Q: What is the starting design, and how does it sit on its target?

A: It is a 74-residue minibinder against a tautomerase enzyme. The structures and all effects on binding come from computer prediction, with nothing measured.

Target sequence: MPMIRISTAFPYSDTEKKEISDLIQSCMEEHFDTPKNDRFHIFEQLKGSELIVDPNYWVEQARSDKFIMLYITSGKIRTLDQKSALMKSVTEQLGETYAIPEQDVMFVIVQNTFTEWCFGHAERADQRIQRMLAK

Starting binder: SLTREKVQAKFRAAKGSDDPEDARQQLLDVAYDILIELENNEDGDGEDNEELQANLKLVRKPVKEFLKDLDDDN

Folding the sequences together gives this model.
Amino acid sequence: MPMIRISTAFPYSDTEKKEISDLIQSCMEEHFDTPKNDRFHIFEQLKGSELIVDPNYWVEQARSDKFIMLYITSGKIRTLDQKSALMKSVTEQLGETYAIPEQDVMFVIVQNTFTEWCFGHAERADQRIQRMLAK
Amino acid sequence: SLTREKVQAKFRAAKGSDDPEDARQQLLDVAYDILIELENNEDGDGEDNEELQANLKLVRKPVKEFLKDLDDDN
């Protein structure tokens, strides 16, 4: 049960945005046990003035114009190993496919609970899970 | 991958919690895992898939009953 904001100032095409979303989803399926149909991605194509990033803070090489931030909200509890594997996998695949250096890939993971989610119908996800179990 | 042993361990941990909201969240987490595993193996052409679904259903019932008991107590 994740939501992902993908934020960059690099001018990707619509096709490339879809490919990046597919790449991230594949990593989520493998490392976060995410179901194939559980994809909620917001690709934020920002102007340079809308994405203000320090080039040097806590990296070994300076960040470039290919900087990309993944803000991931997870309603399901994830282990440290799952989080580390996800970060490594996404970073490696973005590097291989789009030549994005590893210092350009930033993650922020926020864990909440199923009570913080509503997929629709004004029904909390925890209520929906309980209702599905009653069937 | 989700195993019967992993599900039972999560269930025992939830039952051992002295915080009802933490116990409820842990049981919902287990319930979610069961529902997703059943959905991922819904194409049940093989004998192994039928056994997996039967084993998961055996665990599903105790989890559902415990969640109901927690909600009734609150």

The binder's second and third helices face the target. Its L28, A31, Y32 and L35 lie along a hydrophobic patch formed by target F114, I129, M132 and L133. Binder D29 and D33 form salt bridges with target K76, and binder R24 forms one with target D126. The third helix meets the target near its C-terminus.

Q: The first mutant has D33I and I36M, in the second helix. Binder D33 pairs with target K76, and I36 rests on target P35. What happens?

A: It is predicted to bind worse, with no reliable placement on the target. Isoleucine cannot form a salt bridge, which may matter, though the methionine could also contribute.

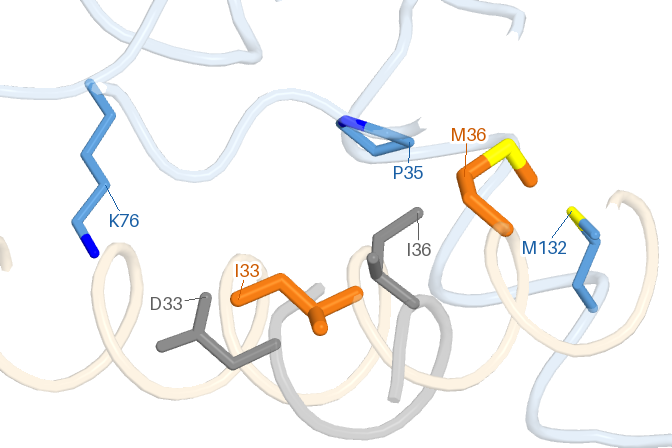
Binder edits I36M and D33I near target P35, K76 and M132, with old side chains gray, new ones orange and target residues blue. Throughout, dashed lines are the polar contacts of just the one model drawn; the text counts only contacts that most of the models share.

Q: What about L28A, I36F, R60Y and D71H? L28 sits against target F114, D126 and I129, and I36 against P35. On the third helix, R60 hydrogen-bonds to the target's M132 backbone and D71 to its Q130.

A: These are expected to hurt badly, and the binder finds no dependable pose. Alanine probably leaves a gap on the hydrophobic patch, but the other edits could share the blame.

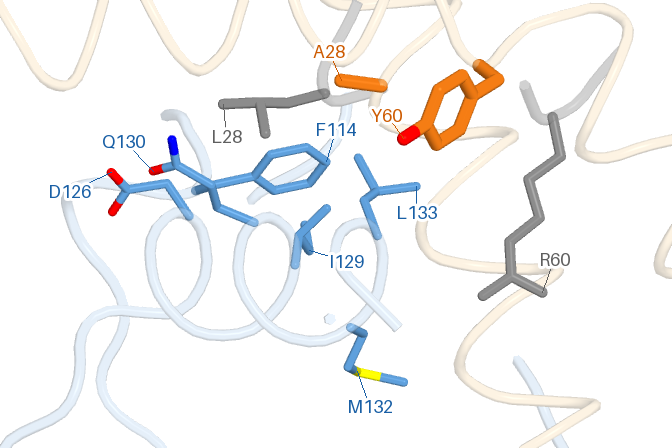
L28A and R60Y beside target F114, D126, I129 and M132.

Q: And Q25N, A31G, N41V and R60K? Q25 touches target T113, A31 touches target L133, and R60 bonds to the target backbone. N41 has no steady partner.

A: The set is computed to be strongly unfavorable. The placement is too uncertain for contacts to explain why.

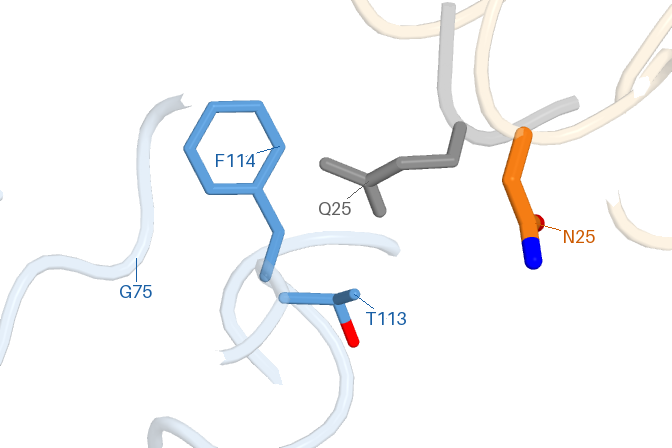
Q25N, overlaid on the earlier design's pose, near target T113 and F114.

Q: Take L28I, I36V and K64H. L28 lies on the hydrophobic patch, I36 on target P35, and K64, in the third helix, on target L133.

A: This mutant is predicted to bind better and becomes the working design. I28 and V36 keep the old partners, while H64 reaches target A134 as well as L133. Binder Y32 gains a hydrogen bond to the target's M1 backbone, and binder V63 and L67 now meet target L133 and Q130, though binder L35 leaves L133. The helices seem to settle more snugly, but no single edit can be credited.

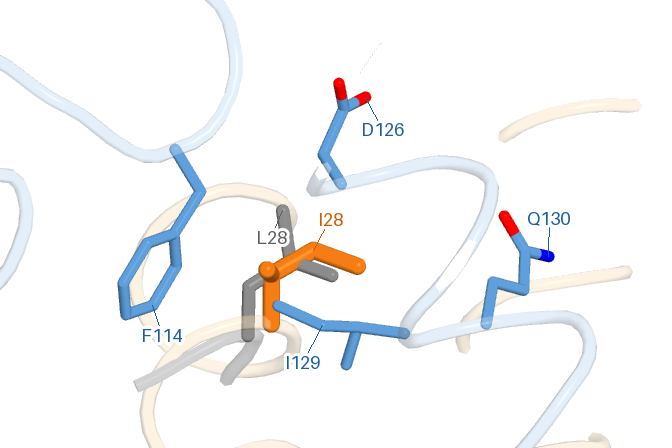
L28I among target F114, D126, I129 and Q130.

Q: How do R24E, D29W, Y32M and I34K fare? R24 and D29 form salt bridges with target D126 and K76. Y32 contacts target M1, K76, F114 and I129, while I34 grazes target L133.

A: They are predicted to be very damaging, leaving no trustworthy pose. Plausibly, too much complementary chemistry goes: both salt bridges and the aromatic ring, with an acid now placed where target D126 could repel it.

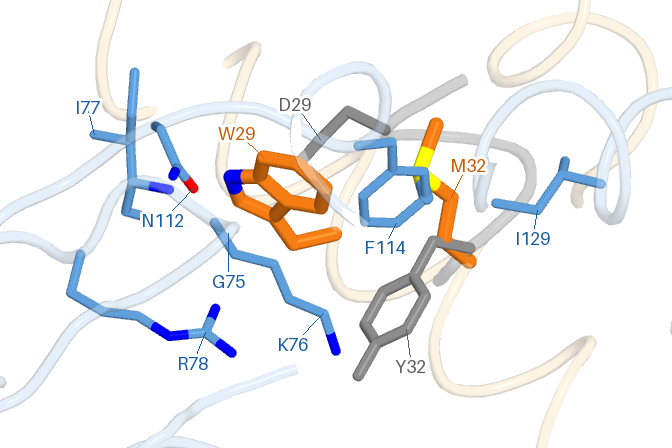
Y32M and D29W near target K76, F114 and I129.

Q: Suppose R60K comes with H64Y. R60 now bonds to the backbone of target M132 and L133, and H64 lies against target L133 and A134.

A: The pair is expected to hurt. K60 touches L133 but makes neither backbone bond, Y64 keeps histidine's partners, and binder V63 loses L133. The missing bonds may contribute, or tyrosine may fit less well.

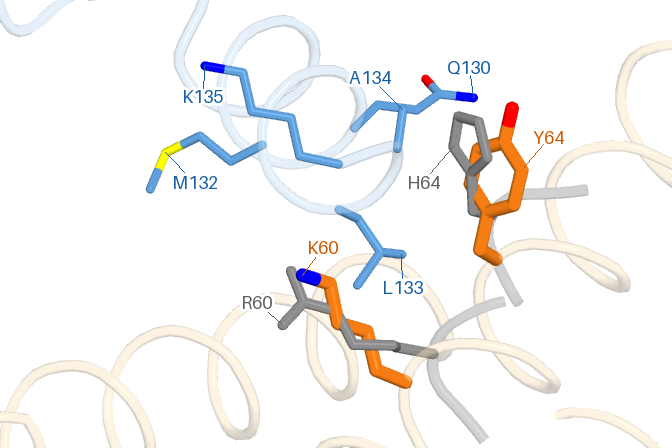
R60K and H64Y beside target M132, L133 and A134.

Q: What of A31P, E39L and D71S? A31 rests on target L133, E39 brushes target N37, and D71 bonds to target Q130.

A: The combination is predicted to be severely harmful, and no clear binding position emerges. Proline is the natural suspect, since it lacks the backbone NH a helix needs and lands in the middle of the second helix.

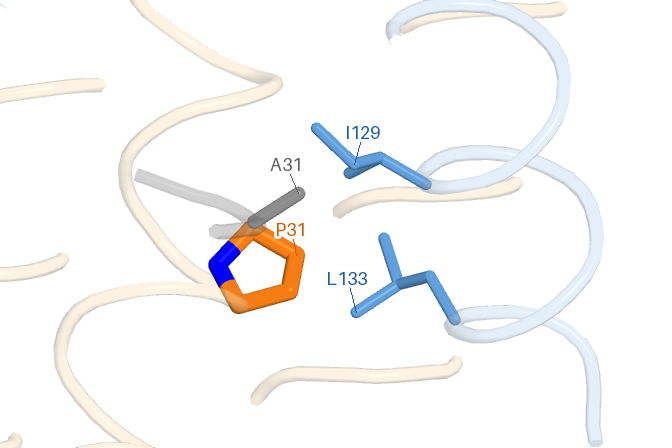
A31P, overlaid on the earlier design's pose, near target I129 and L133.

Q: And R60K with H64S, again replacing the arginine bonded to the target backbone and the histidine on target L133 and A134?

A: That mutant is predicted to bind worse. K60 again lacks arginine's bonds. S64 touches L133 and bonds to its backbone, but misses A134. Serine may be too small to cover this spot, though its effect is entangled with lysine's.

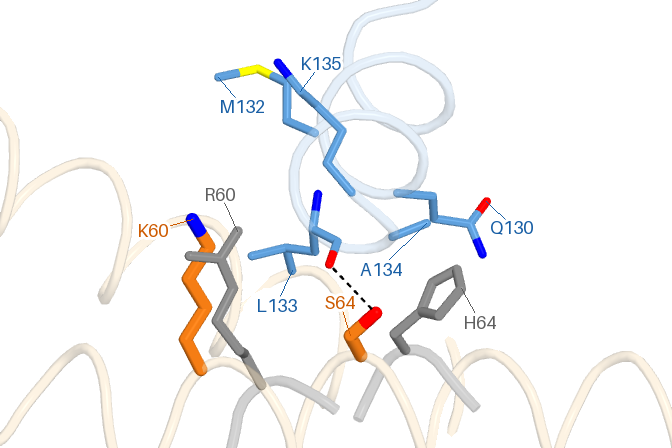
R60K and H64S beside target M132, L133 and A134.

Q: Consider I28V, E39D, R60E and L67A. I28 sits on the hydrophobic patch, E39 skims target N37, R60 bonds to the target backbone, and L67 leans on target Q130.

A: Together they are computed to be highly unfavorable, without a credible pose. Valine and alanine offer less packing surface, and glutamate cannot donate hydrogen bonds as arginine does. Any of these might be responsible.

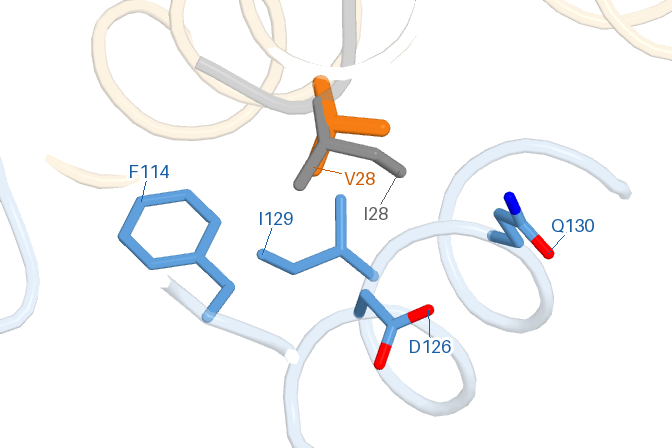
I28V near target F114, D126, I129 and Q130.

Q: What do A31G and R60K do as a pair? Both old residues touch target L133, and R60 also makes its backbone bonds.

A: They are predicted to be advantageous, and both enter the working design. G31 only skims target I129 and L133, while K60 lies on L133 and bonds to the target's K135 backbone. Binder L35 regains L133 and binder D29 reaches target F114, although binder V63 loses L133. Removing alanine's methyl group may let the helix sit closer. Both edits also appear alongside Q25N and N41V in a mutant predicted to bind far worse, so context evidently matters.

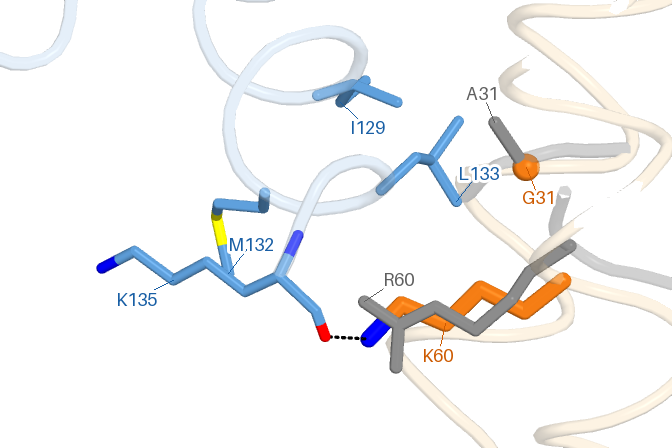
R60K and A31G near target I129, L133 and K135.

Q: How about K6E, A23Q, F66A and D73A? They span all three helices, and none of the old residues contacts the target steadily.

A: The set is expected to help, and it joins the working design. The new residues make no steady contacts either, so the interface does not explain the gain. An effect on the binder's own fold or charge is conceivable.

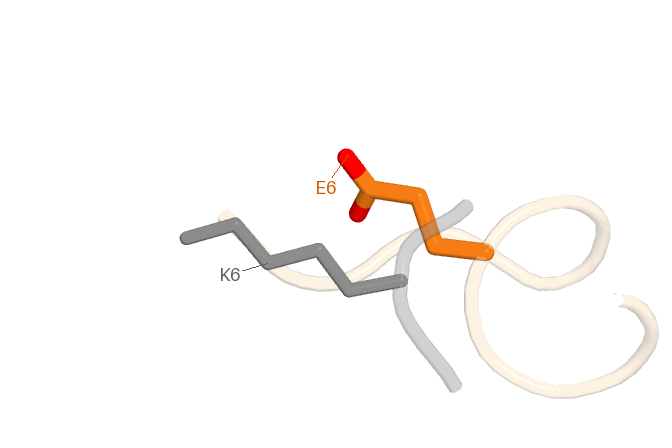
K6E, with no target residue close enough to be drawn.

Q: Then Q25N, D43Q, H64I and D71Y? Q25 and the loop residue D43 lightly touch target T113 and K36. H64 covers target L133 and A134, and D71 bonds to target Q130.

A: This mutant is predicted to bind much worse. N25 packs against T113, Q43 has no steady partner, and I64 loses A134. Y71 lies on Q130 and bonds to target D126, while binder R24 loses its links to both. The tyrosine may displace the arginine, a cost that added contacts with target L133 apparently do not repay.

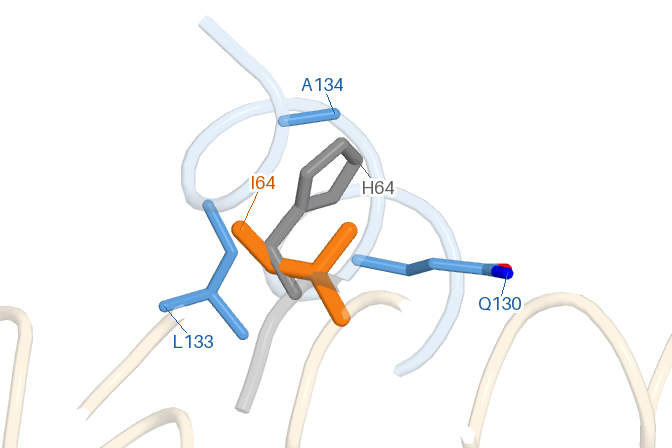
H64I beside target Q130, L133 and A134.

Q: What follows from D29V, E39D and N40E? D29 pairs with target K76 and touches F114. E39 now rests on target P35, and N40 grazes target D33, T34 and P35.

A: The edits are predicted to be harmful. V29 hardly reaches K76 or F114, the shorter D39 loses P35, and E40 only brushes it. Binder Y32 also loses its bond to target M1, and binder I28 its contact with target Q130. The lost salt bridge and shorter reach are likely causes.

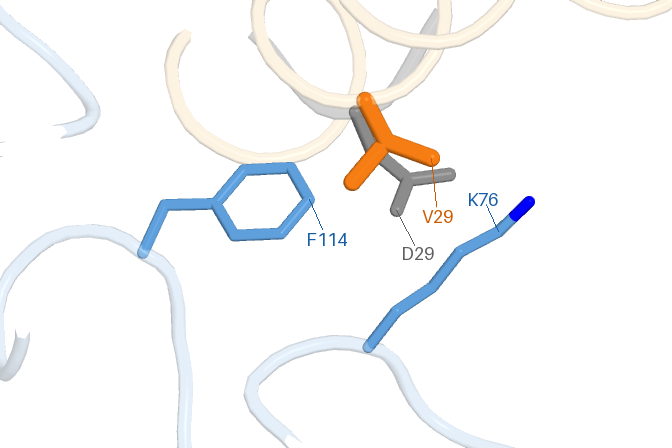
D29V beside target K76 and F114.

Q: And R24F, I28V, L35F and L67F? R24 bonds to target D126 and Q130. I28 contacts those plus target F114 and I129, L35 covers target I129, M132 and L133, and L67 meets Q130.

A: They are expected to hurt greatly. F24 touches D126 without a salt bridge, V28 loses Q130, F35 loses I129, and F67 stays on Q130. Binder H64 and D71 lose their partners too, suggesting that the bulky rings shift the third helix away.

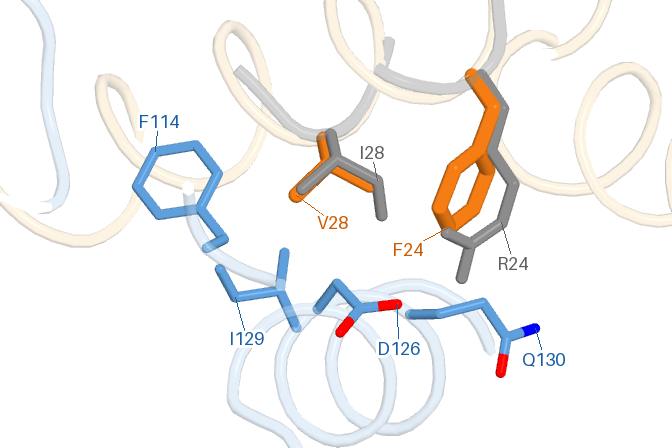
I28V and R24F near target F114, D126, I129 and Q130.

Q: What about Q25R and G31N? Q25 only just reaches target T113, and G31 sits lightly over target I129 and L133.

A: The pair is computed to be very unfavorable. R25 finds no steady partner. N31 presses on L133, as does binder I34, while binder H64 loses it. A larger, polar side chain at 31 may crowd this hydrophobic spot, though the arginine cannot be ruled out.

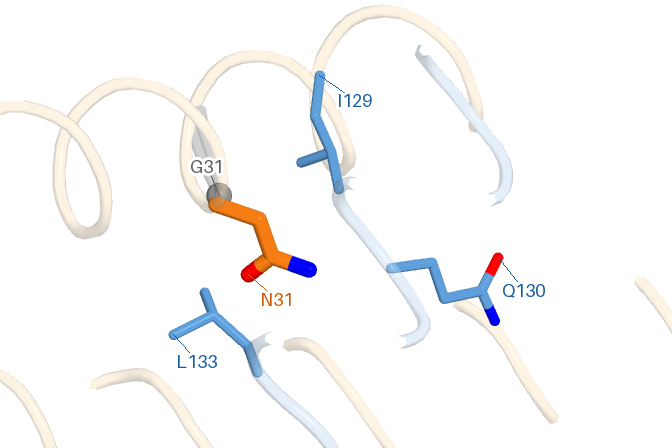
G31N beside target I129, Q130 and L133.

Q: Take D29N, Y32E and E39Q. D29 pairs with target K76, Y32 spans target M1, K76, F114 and I129, and E39 lies on target P35.

A: The mutant is predicted to bind far worse. N29 touches K76 without a salt bridge, and Q39 loses P35, though binder Q25 settles onto target T113. E32 pairs with K76 but loses M1 and comes near the negative target D38. Placing its charge against F114 and I129 probably costs more than the new bridge returns.

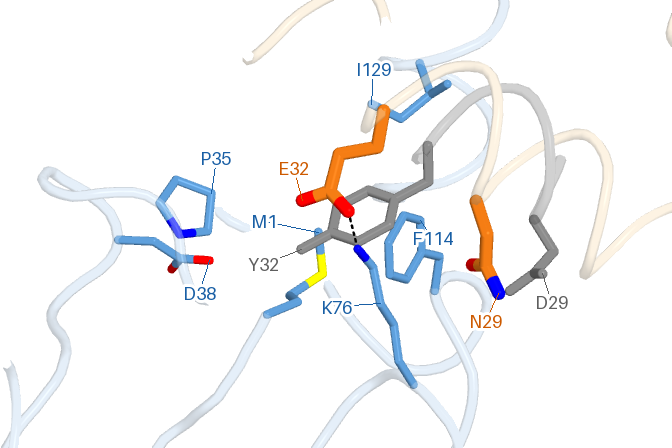
Y32E and D29N near target M1, D38, K76, F114 and I129.

Q: And Y32W with H64Y? Y32 bonds to the target's M1 backbone and covers its K76, F114 and I129, while H64 sits on target L133 and A134.

A: These are predicted to be damaging. W32 keeps tyrosine's packing and adds target P35, but loses the backbone bond. Y64 keeps histidine's partners. The missing hydroxyl at 32 may matter, although H64Y is unfavorable in its other pairing too.

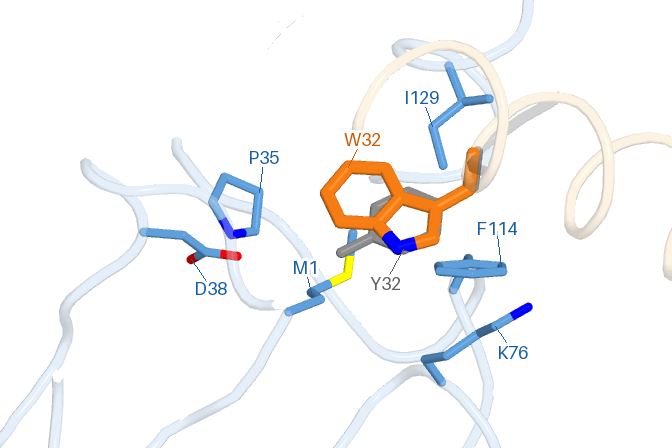
Y32W among target M1, P35, K76, F114 and I129.

Q: Which design comes out best overall?

A: The working design carrying K6E, A23Q, L28I, A31G, I36V, R60K, K64H, F66A and D73A. It is predicted to bind far better than the start, with a confidently modelled interface.

Final binder: SLTREEVQAKFRAAKGSDDPEDQRQQLIDVGYDILVELENNEDGDGEDNEELQANLKLVKKPVHEALKDLDDAN

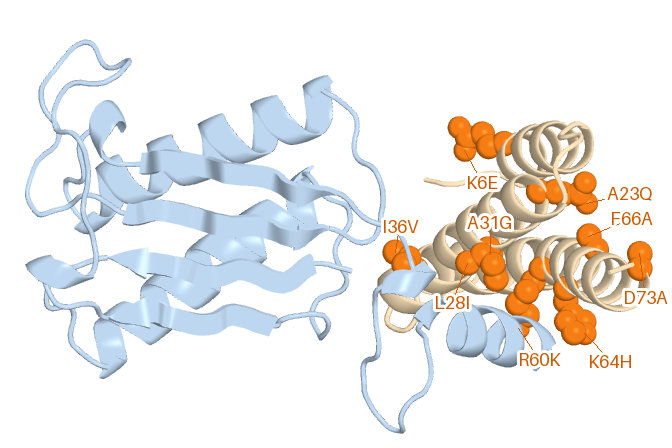
The final complex, with the target pale blue, the binder pale orange and side chains that differ from the start as orange spheres.

Q: What does this target want from a binder?

A: The predictions favor a close-fitting hydrophobic center with polar partners around it, though edits made in groups leave individual roles uncertain. Binder I28, Y32 and L35 cover target F114, I129, M132 and L133, with tyrosine also bonding to the target's M1 backbone. Position 31 does best tiny, and V36 and the long E39 side chain rest on target P35.

Around that center, they favor acids at binder 29 and 33 for target K76, and arginine at 24 for target D126 and Q130. On the third helix, K60 and H64 hold the target's C-terminal end, while L67 and D71 meet its Q130.

They disfavor mutants that remove those salt bridges, shrink 28, put proline or a larger residue at 31, charge 32, or add bulky aromatic rings around the interface.